The target is a Cro-like repressor protein from unclassified Caudoviricetes.

Target sequence: MPASYLNDTIHRKSYHRVAQLRATHGYTQKQVAEAINMSRDHLASIESGRCWMSTKSLVNLSRFYGVSTDYLLGLSDVRTRAA

Starting binder: DDVLLKILIDYAADKGPELAANVAITLLKKLGKDEDEREEVFAKIVKILSKKDKKIDKEILRKLLERPDDLLKAGMSKEEAENFIDNVEALIDN

Co-folded model of the target and the binder:
């Protein structure tokens, strides 16, 4: 299996998960972007898969949502935080 | 208030995705006076649609994507409607 296929699959799971976390919490993109000091357009690009999360964005989203970085990257289905 | 919003959306969703999409568009029109308020209204709607297991009902979202003219009638500019559609598509990606 080509490495690019695995990366694309994991990336698709990752950005969909970021979008779903925001939506299921009832937050707007503006609200989350402001909370993590990111532009709304940049967050929209991450949630649509146009951009990869930087390390900084990954850590900030992990802390904001209270979920593991592995969960956000699509590498684990376990969130590791109890609400 | 948010309790009445939840009751209305839950009722419409139980009746089917077409009615739920109609209700969602009506709420955007009635409660969303500008782009920021429409984003806030939609965020509440999606949270309600994300059921007990935290899954979003994709059929309702797909019905919204079929109705771009109705988004314009709800008050969105063409640019806002295009951005709205892109954001909804990101939620459906399964």
């Amino acid at each position: 299996m080509p490495a690019s296929y695995l990366n694309d699959t994991i990336h698709r799971k990752s950005y969909h998960r970021v979008a779903q976390l925001r939506a299921t919490h009832g937050y707007t993109q503006k609200q989350v972007a402001e909370a993590i000091n990111m532009s709304r357009d940049h967050l929209a690009s991450i949630e649509s898969g146009r951009c990869w999360m930087s390390t900084k964005s990954l850590v900030n989203l992990s802390r904001f949502y209270g979920v593991s970085t592995d969960y956000l990257l699509g590498l684990s289905d376990v969130r590791t935080r109890a609400a | 208030d948010d309790v009445l919003l939840k009751i209305l959306i839950d009722y419409a969703a139980d009746k089917g995705p077409e009615l739920a999409a109609n209700v969602a568009i009506t709420l955007l029109k009635k409660l969303g006076k500008d782009e920021d308020e429409r984003e806030e209204v939609f965020a509440k709607i999606v949270k309600i649609l994300s059921k007990k297991d935290k899954k979003i009902d994709k059929e309702i979202l797909r019905k919204l994507l079929e109705r771009p003219d109705d988004l314009l009638k709800a008050g969105m500019s063409k640019e806002e409607a295009e951005n709205f559609i892109d954001n909804v598509e990101a939620l459906i990606d399964n």

All structures and binding outcomes here are computed rather than measured.

Q: Is S50T a mutation I'd regret ordering, binding-wise?

A: Not really; predicted binding is about the same. The binder's Ser50, on helix 3, only grazes target Thr24. Threonine keeps the hydroxyl and adds a methyl group, but the candidate has no reliable pose to show where that group goes. The starting binder remains the parent.

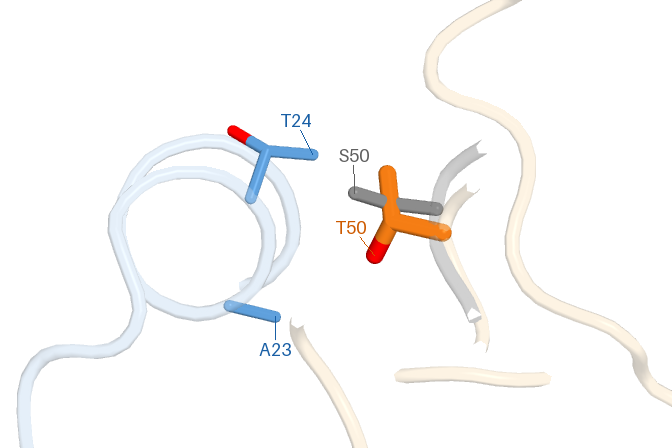
S50T near target Ala23 and Thr24, with the old side chain gray, the new one orange and target residues blue. Only one of the repeated predictions is pictured each time, with dashes for its possible hydrogen bonds; the description keeps to bonds found in a majority of the models.

Q: Does K47I/L91V strengthen or weaken the complex?

A: It is predicted to weaken it. In the parent, Lys47 on helix 3 rests against target His25 and Gly26, while Leu91 on helix 6 covers target Ala19 and Ala23. Shorter, branched side chains may not reach these surfaces, though the new pose is uncertain and either mutation could be responsible.

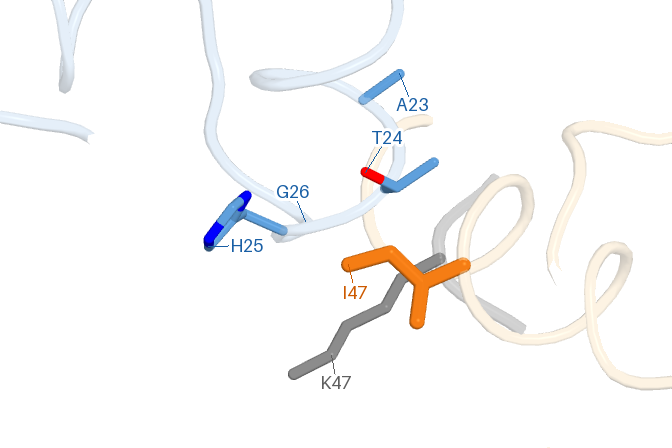
K47I overlaid on the parent's pose, beside target His25 and Gly26.

Q: Should A43P/N94R go into the affinity-maturation round?

A: No; it is expected to undermine binding. Binder Ala43 sits against target Thr28, and the binder's last residue, Asn94, brushes target His16. Proline could distort helix 3, or arginine could be unwelcome near the target's basic residues. Without a dependable pose, both remain guesses.

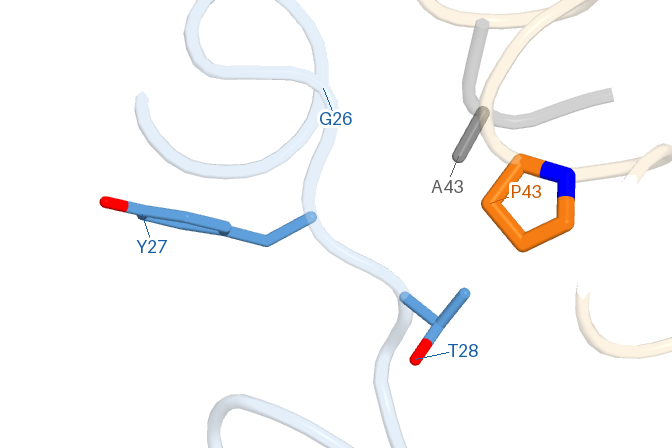
A43P overlaid on the parent's pose, near target Gly26, Tyr27 and Thr28.

Q: Would I regret ordering A90Y/D93Y?

A: Probably; predicted binding gets worse. Both helix 6 positions meet target His16 in the parent, Ala90 through a backbone hydrogen bond and Asp93 through packing. The candidate cannot be placed with confidence, perhaps because two aromatic rings crowd that histidine.

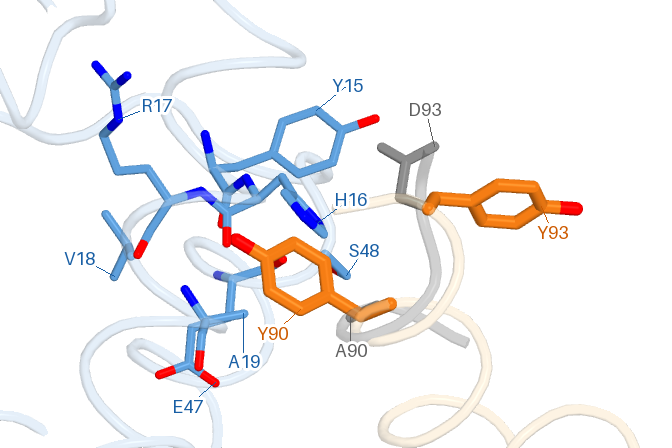
A90Y/D93Y overlaid on the parent's pose, around target Tyr15, His16 and Ala19.

Q: Does N87T make the complex stronger or weaker?

A: Much stronger, in the prediction. On binder helix 6, Asn87 hydrogen-bonds to target Gln29, whereas Thr87 bonds to target Arg22. Its neighbors adjust too: binder Ala90 now packs against target His16 and moves its backbone hydrogen bond from there to target Gln20. Binder Leu91 leaves target Ala19 and trades its own backbone bond to Gln20 for packing. The shorter polar side chain may let the helix seat better. This candidate becomes the parent.

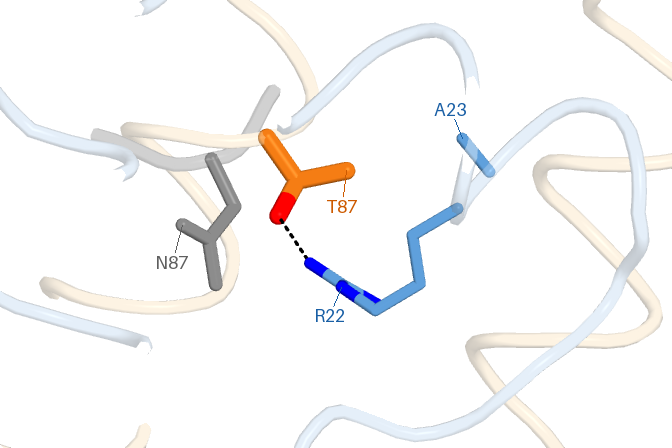
N87T near target Arg22 and Ala23, with the starting binder overlaid on the candidate's pose.

Q: Does E39A/K47N belong in the affinity-maturation round?

A: No; computed binding falls sharply. Binder Glu39, on helix 3, lies against target Thr28 and hydrogen-bonds to the backbone of target Gln29 and Lys30. An alanine side chain cannot make those bonds, and asparagine has less reach than Lys47 toward target His25 and Gly26. Either loss could matter, and no trustworthy pose emerges.

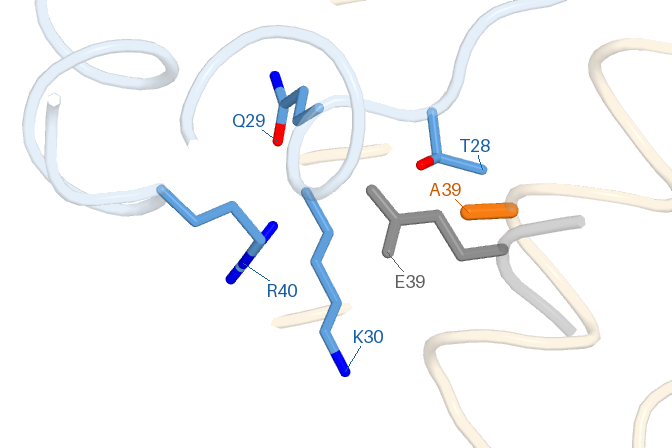
E39A overlaid on the parent's pose, near target Thr28, Gln29, Lys30 and Arg40.

Q: Is V46I/T87Q an order I'd regret?

A: Probably; modelled binding is worse. Binder Ile46 touches target Ala23 just as valine does. Binder Gln87 keeps the bond to target Arg22 and adds hydrogen bonding and packing with target Gln29, but binder Ala90 slips back to its earlier backbone bond with target His16. The seating of helix 6 may matter more than the added contacts, although V46I could share the blame.

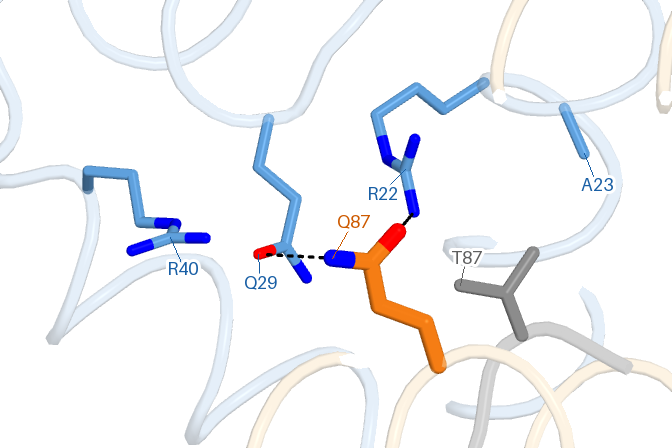
T87Q among target Arg22, Ala23, Gln29 and Arg40.

Q: Does A43G/D93N strengthen or weaken the complex?

A: It weakens the predicted complex severely. The parent's Asp93 forms a salt bridge with target Arg12 and both packs against and hydrogen-bonds to target His16. Asparagine removes its charge, while glycine removes the Ala43 methyl that meets target Thr28 and may loosen helix 3. The pose is uncertain, and the effects cannot be separated.

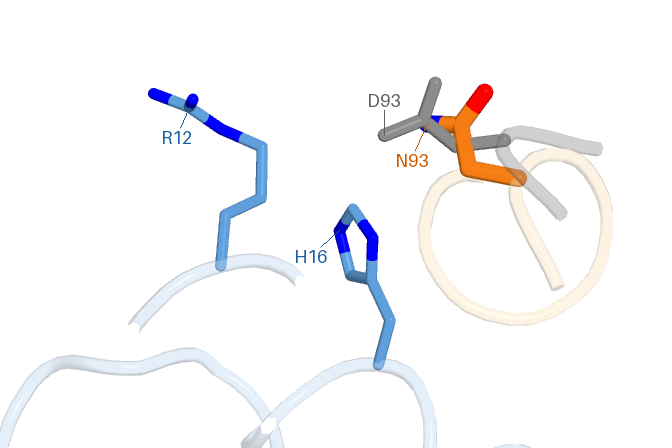
D93N beside target Arg12 and His16.

Q: Should A43L go forward to affinity maturation?

A: No; it is predicted to hurt binding badly. Leucine extends this position's contacts from target Thr28 to Ala23, Gly26 and Tyr27, and binder Glu39 gains a salt bridge with target Arg22. But Glu39 loses its bond to the target's Lys30 backbone, binder Val46 leaves target Ala23, and binder Lys47 leaves target His25. The larger side chain seems to act as a wedge under helix 3.

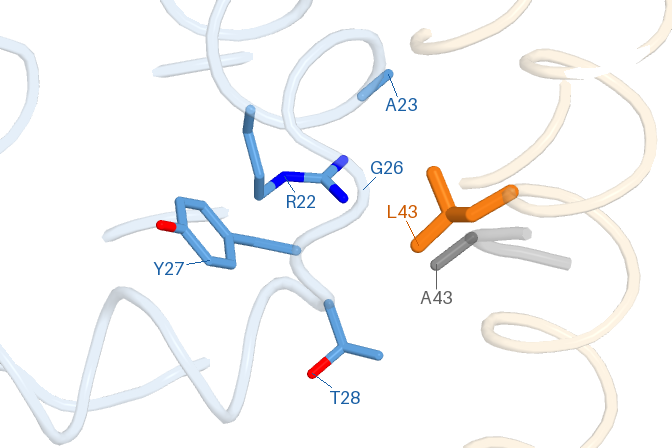
A43L among target Arg22, Ala23, Gly26, Tyr27 and Thr28.

Q: Would I be sorry to have ordered A13V?

A: Probably; computed binding gets worse. Position 13 lies on binder helix 1 and makes no lasting target contact with either side chain. Elsewhere, binder Asn83 gains a hydrogen bond to target Gln29, while binder Glu39 loses its bond to the target's Lys30 backbone. The effect is presumably indirect, perhaps through the binder's own packing.

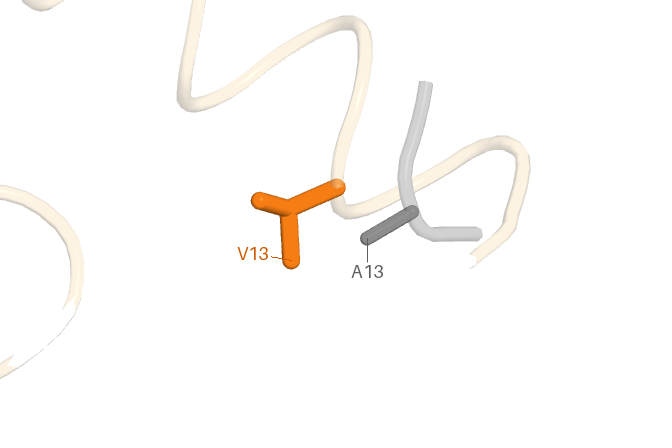
A13V, with no target residue close enough to draw.

Q: Does E39Q/T87E tighten or loosen the complex?

A: It is predicted to loosen it greatly. Glutamine keeps the shape of binder Glu39 but lacks the charge that suits the backbone amides of target Gln29 and Lys30. Binder Glu87 might seem a natural partner for target Arg22, yet it is much longer than the threonine it replaces. No reliable pose shows such a pairing.

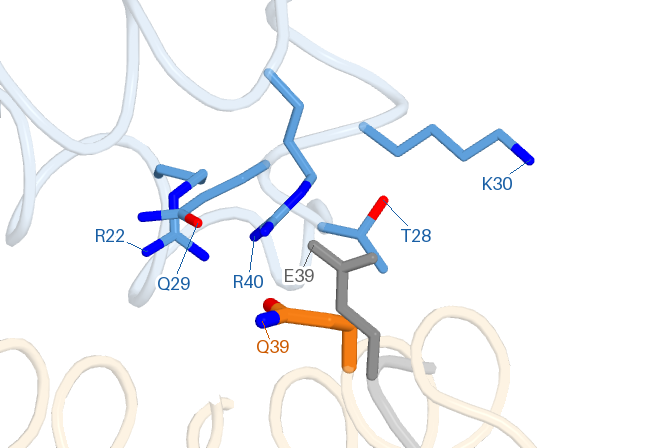
E39Q overlaid on the parent's pose, near target Thr28, Gln29 and Lys30.

Q: Should N83G/D93E join the affinity-maturation round?

A: No; predicted binding is far worse. Binder Glu93 keeps aspartate's interactions with target Arg12 and His16, and Gly83 gives up only the binder's faint touches on target Gln29, Arg40 and Ala44. The contacts don't explain so large a drop. Glycine may destabilize helix 6, or the more flexible glutamate may cost more to hold in place.

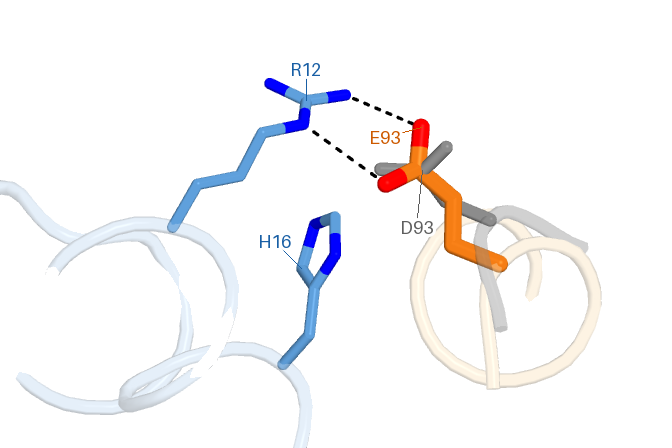
D93E beside target Arg12 and His16.

Q: Is K47M/T87E something I'd regret ordering?

A: Very likely; modelled binding drops steeply. Methionine offers a long chain like binder Lys47 for target His25 and Gly26, but no charge, and glutamate again displaces the threonine bonded to target Arg22. Neither candidate carrying T87E finds a convincing pose, which casts suspicion on that mutation without isolating it.

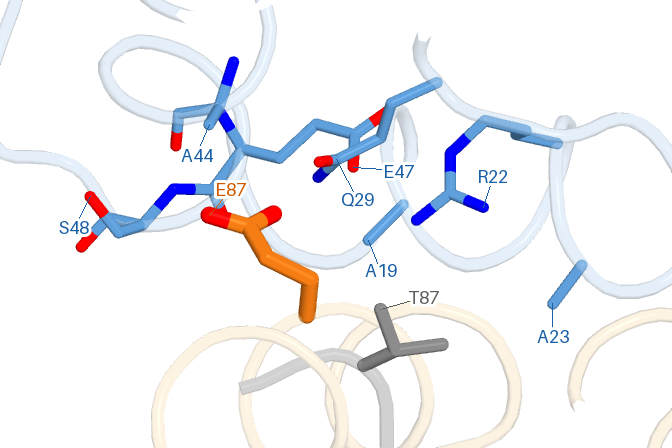
T87E overlaid on the parent's pose, near target Arg22, Gln29 and Glu47.

Q: Does E39T strengthen or weaken the complex?

A: It weakens the computed complex greatly. Threonine is neutral and probably too short to reach the backbone of target Gln29 and Lys30. Although its pose is uncertain, this lone mutation points to binder Glu39 as an anchor, in line with the paired candidates carrying alanine or glutamine there.

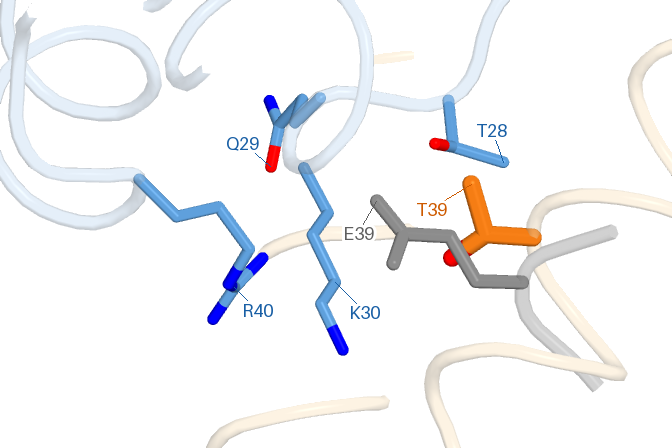
E39T overlaid on the parent's pose, near target Thr28, Gln29, Lys30 and Arg40.

Q: Is A43L/S50N one for affinity maturation?

A: No; it is expected to undermine binding severely. In the parent, Ala43 rests on target Thr28 and Ser50 on target Thr24. The candidate has no clear placement. A43L is already very damaging alone, so this says little about asparagine at position 50.

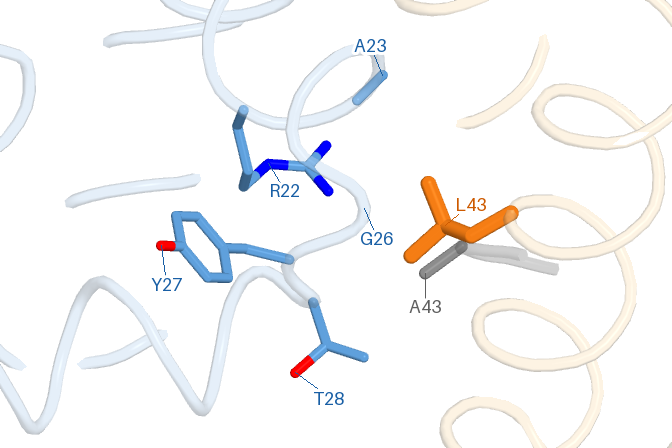
A43L near target Ala23, Gly26, Tyr27 and Thr28.

Q: Would I regret ordering A90I?

A: Very likely; predicted binding gets much worse. Binder Ile90 reaches target Tyr15 as well as His16, but the binder loses the hydrogen bonds from Thr87 to target Arg22 and from Asp93 to target His16. Binder Leu91 also leaves target Gln20. As at position 43, extra bulk appears to push neighbors off their partners.

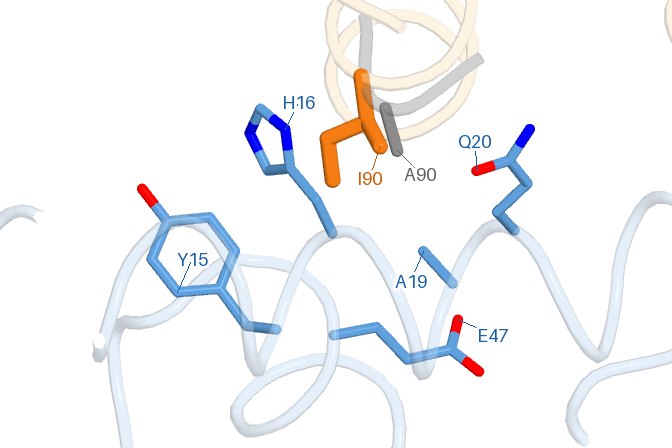
A90I among target Tyr15, His16, Ala19 and Gln20.

Q: Does D1S/N94M make the complex stronger or weaker?

A: Stronger, by prediction. At the binder's tail, Asn94 lies against target Gln20, and Met94 extends that contact to target Thr24, though binder Leu91 loses touch with Gln20. A flexible, nonpolar chain plausibly suits the threonine's methyl group. Binder position 1 makes no stable contact before or after. Both mutations pass into the new parent.

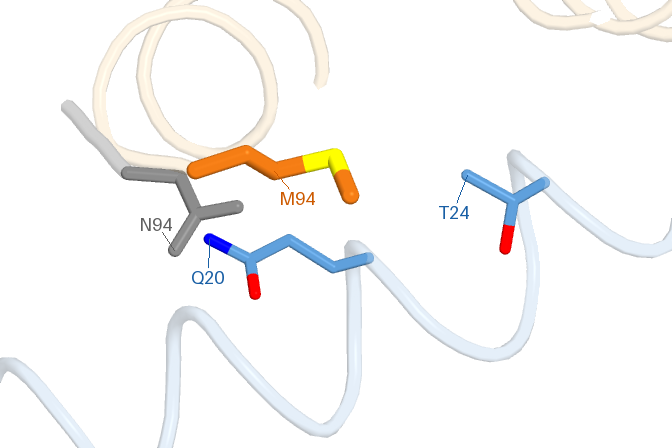
N94M beside target Gln20 and Thr24.

Q: Should E40K/V88I go into the affinity-maturation round?

A: Yes; it is predicted to boost binding. The contacts offer little explanation: binder position 40 only skims target Thr28 either way, position 88 has no steady target partner, and binder Glu39 loses some packing against target Gln29. Better charge balance or packing within the binder is possible. The pair is carried forward in the parent.

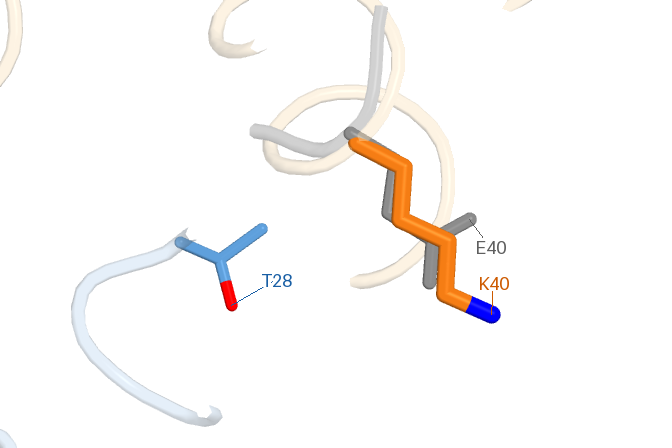
E40K near target Thr28.

Q: Is M94N a mutation I'd regret ordering?

A: Probably; computed binding gets worse. Restoring asparagine at the binder's tail gives up the packing on target Thr24 and leaves only a glancing touch on target Gln20. Because this reversal changes nothing else, it supports a real contribution from methionine in the earlier pair. The parent keeps Met94.

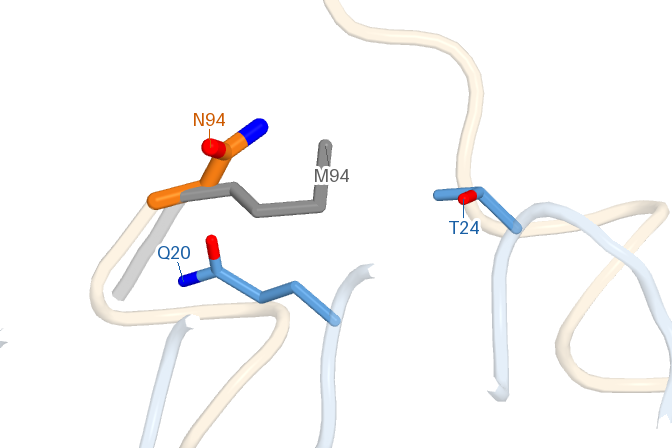
M94N beside target Gln20 and Thr24.

The best design carries D1S/E40K/N87T/V88I/N94M. It is predicted to bind far better than the starting binder, with a confidently modelled interface.

Final binder: SDVLLKILIDYAADKGPELAANVAITLLKKLGKDEDEREKVFAKIVKILSKKDKKIDKEILRKLLERPDDLLKAGMSKEEAENFIDTIEALIDM

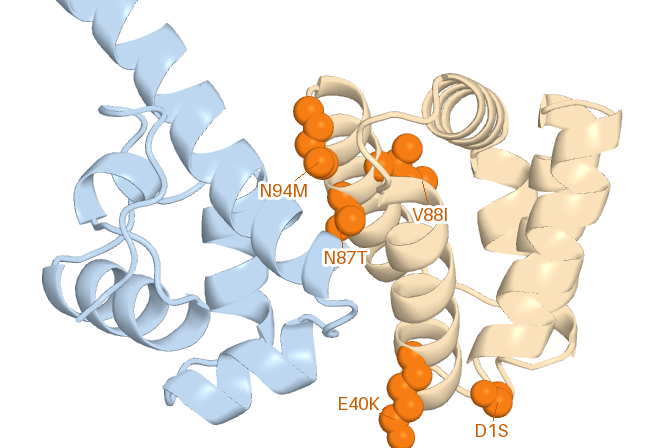
The final complex, with the target pale blue, the binder pale orange and side chains that differ from the start as orange spheres.

The predictions favor a binder that lays helices 3 and 6 closely against this target. On helix 3, they want glutamate at 39 to meet the backbone of target Gln29 and Lys30 and pair with target Arg40. Binder Val46, Lys47 and Ser50 cover the target from Ala23 to Gly26. On helix 6, they favor a compact threonine at 87 for target Arg22, followed at the tail by methionine at 94 across target Gln20 and Thr24.

Binder Leu91, on target Ala23, and Asp93, at target Arg12 and His16, look worth keeping, though neither is changed alone. The binder's acidic Glu35, Asp36 and Asp86 pair with target Arg40, Lys30 and Arg50 respectively, but their importance is untested.

Alanine is favored at binder positions 43 and 90, where larger side chains can win contacts at their neighbors' expense. The predictions argue against bulk there, against replacing Glu39 and, less certainly, against long side chains at 87 or glycine and proline within the contact helices.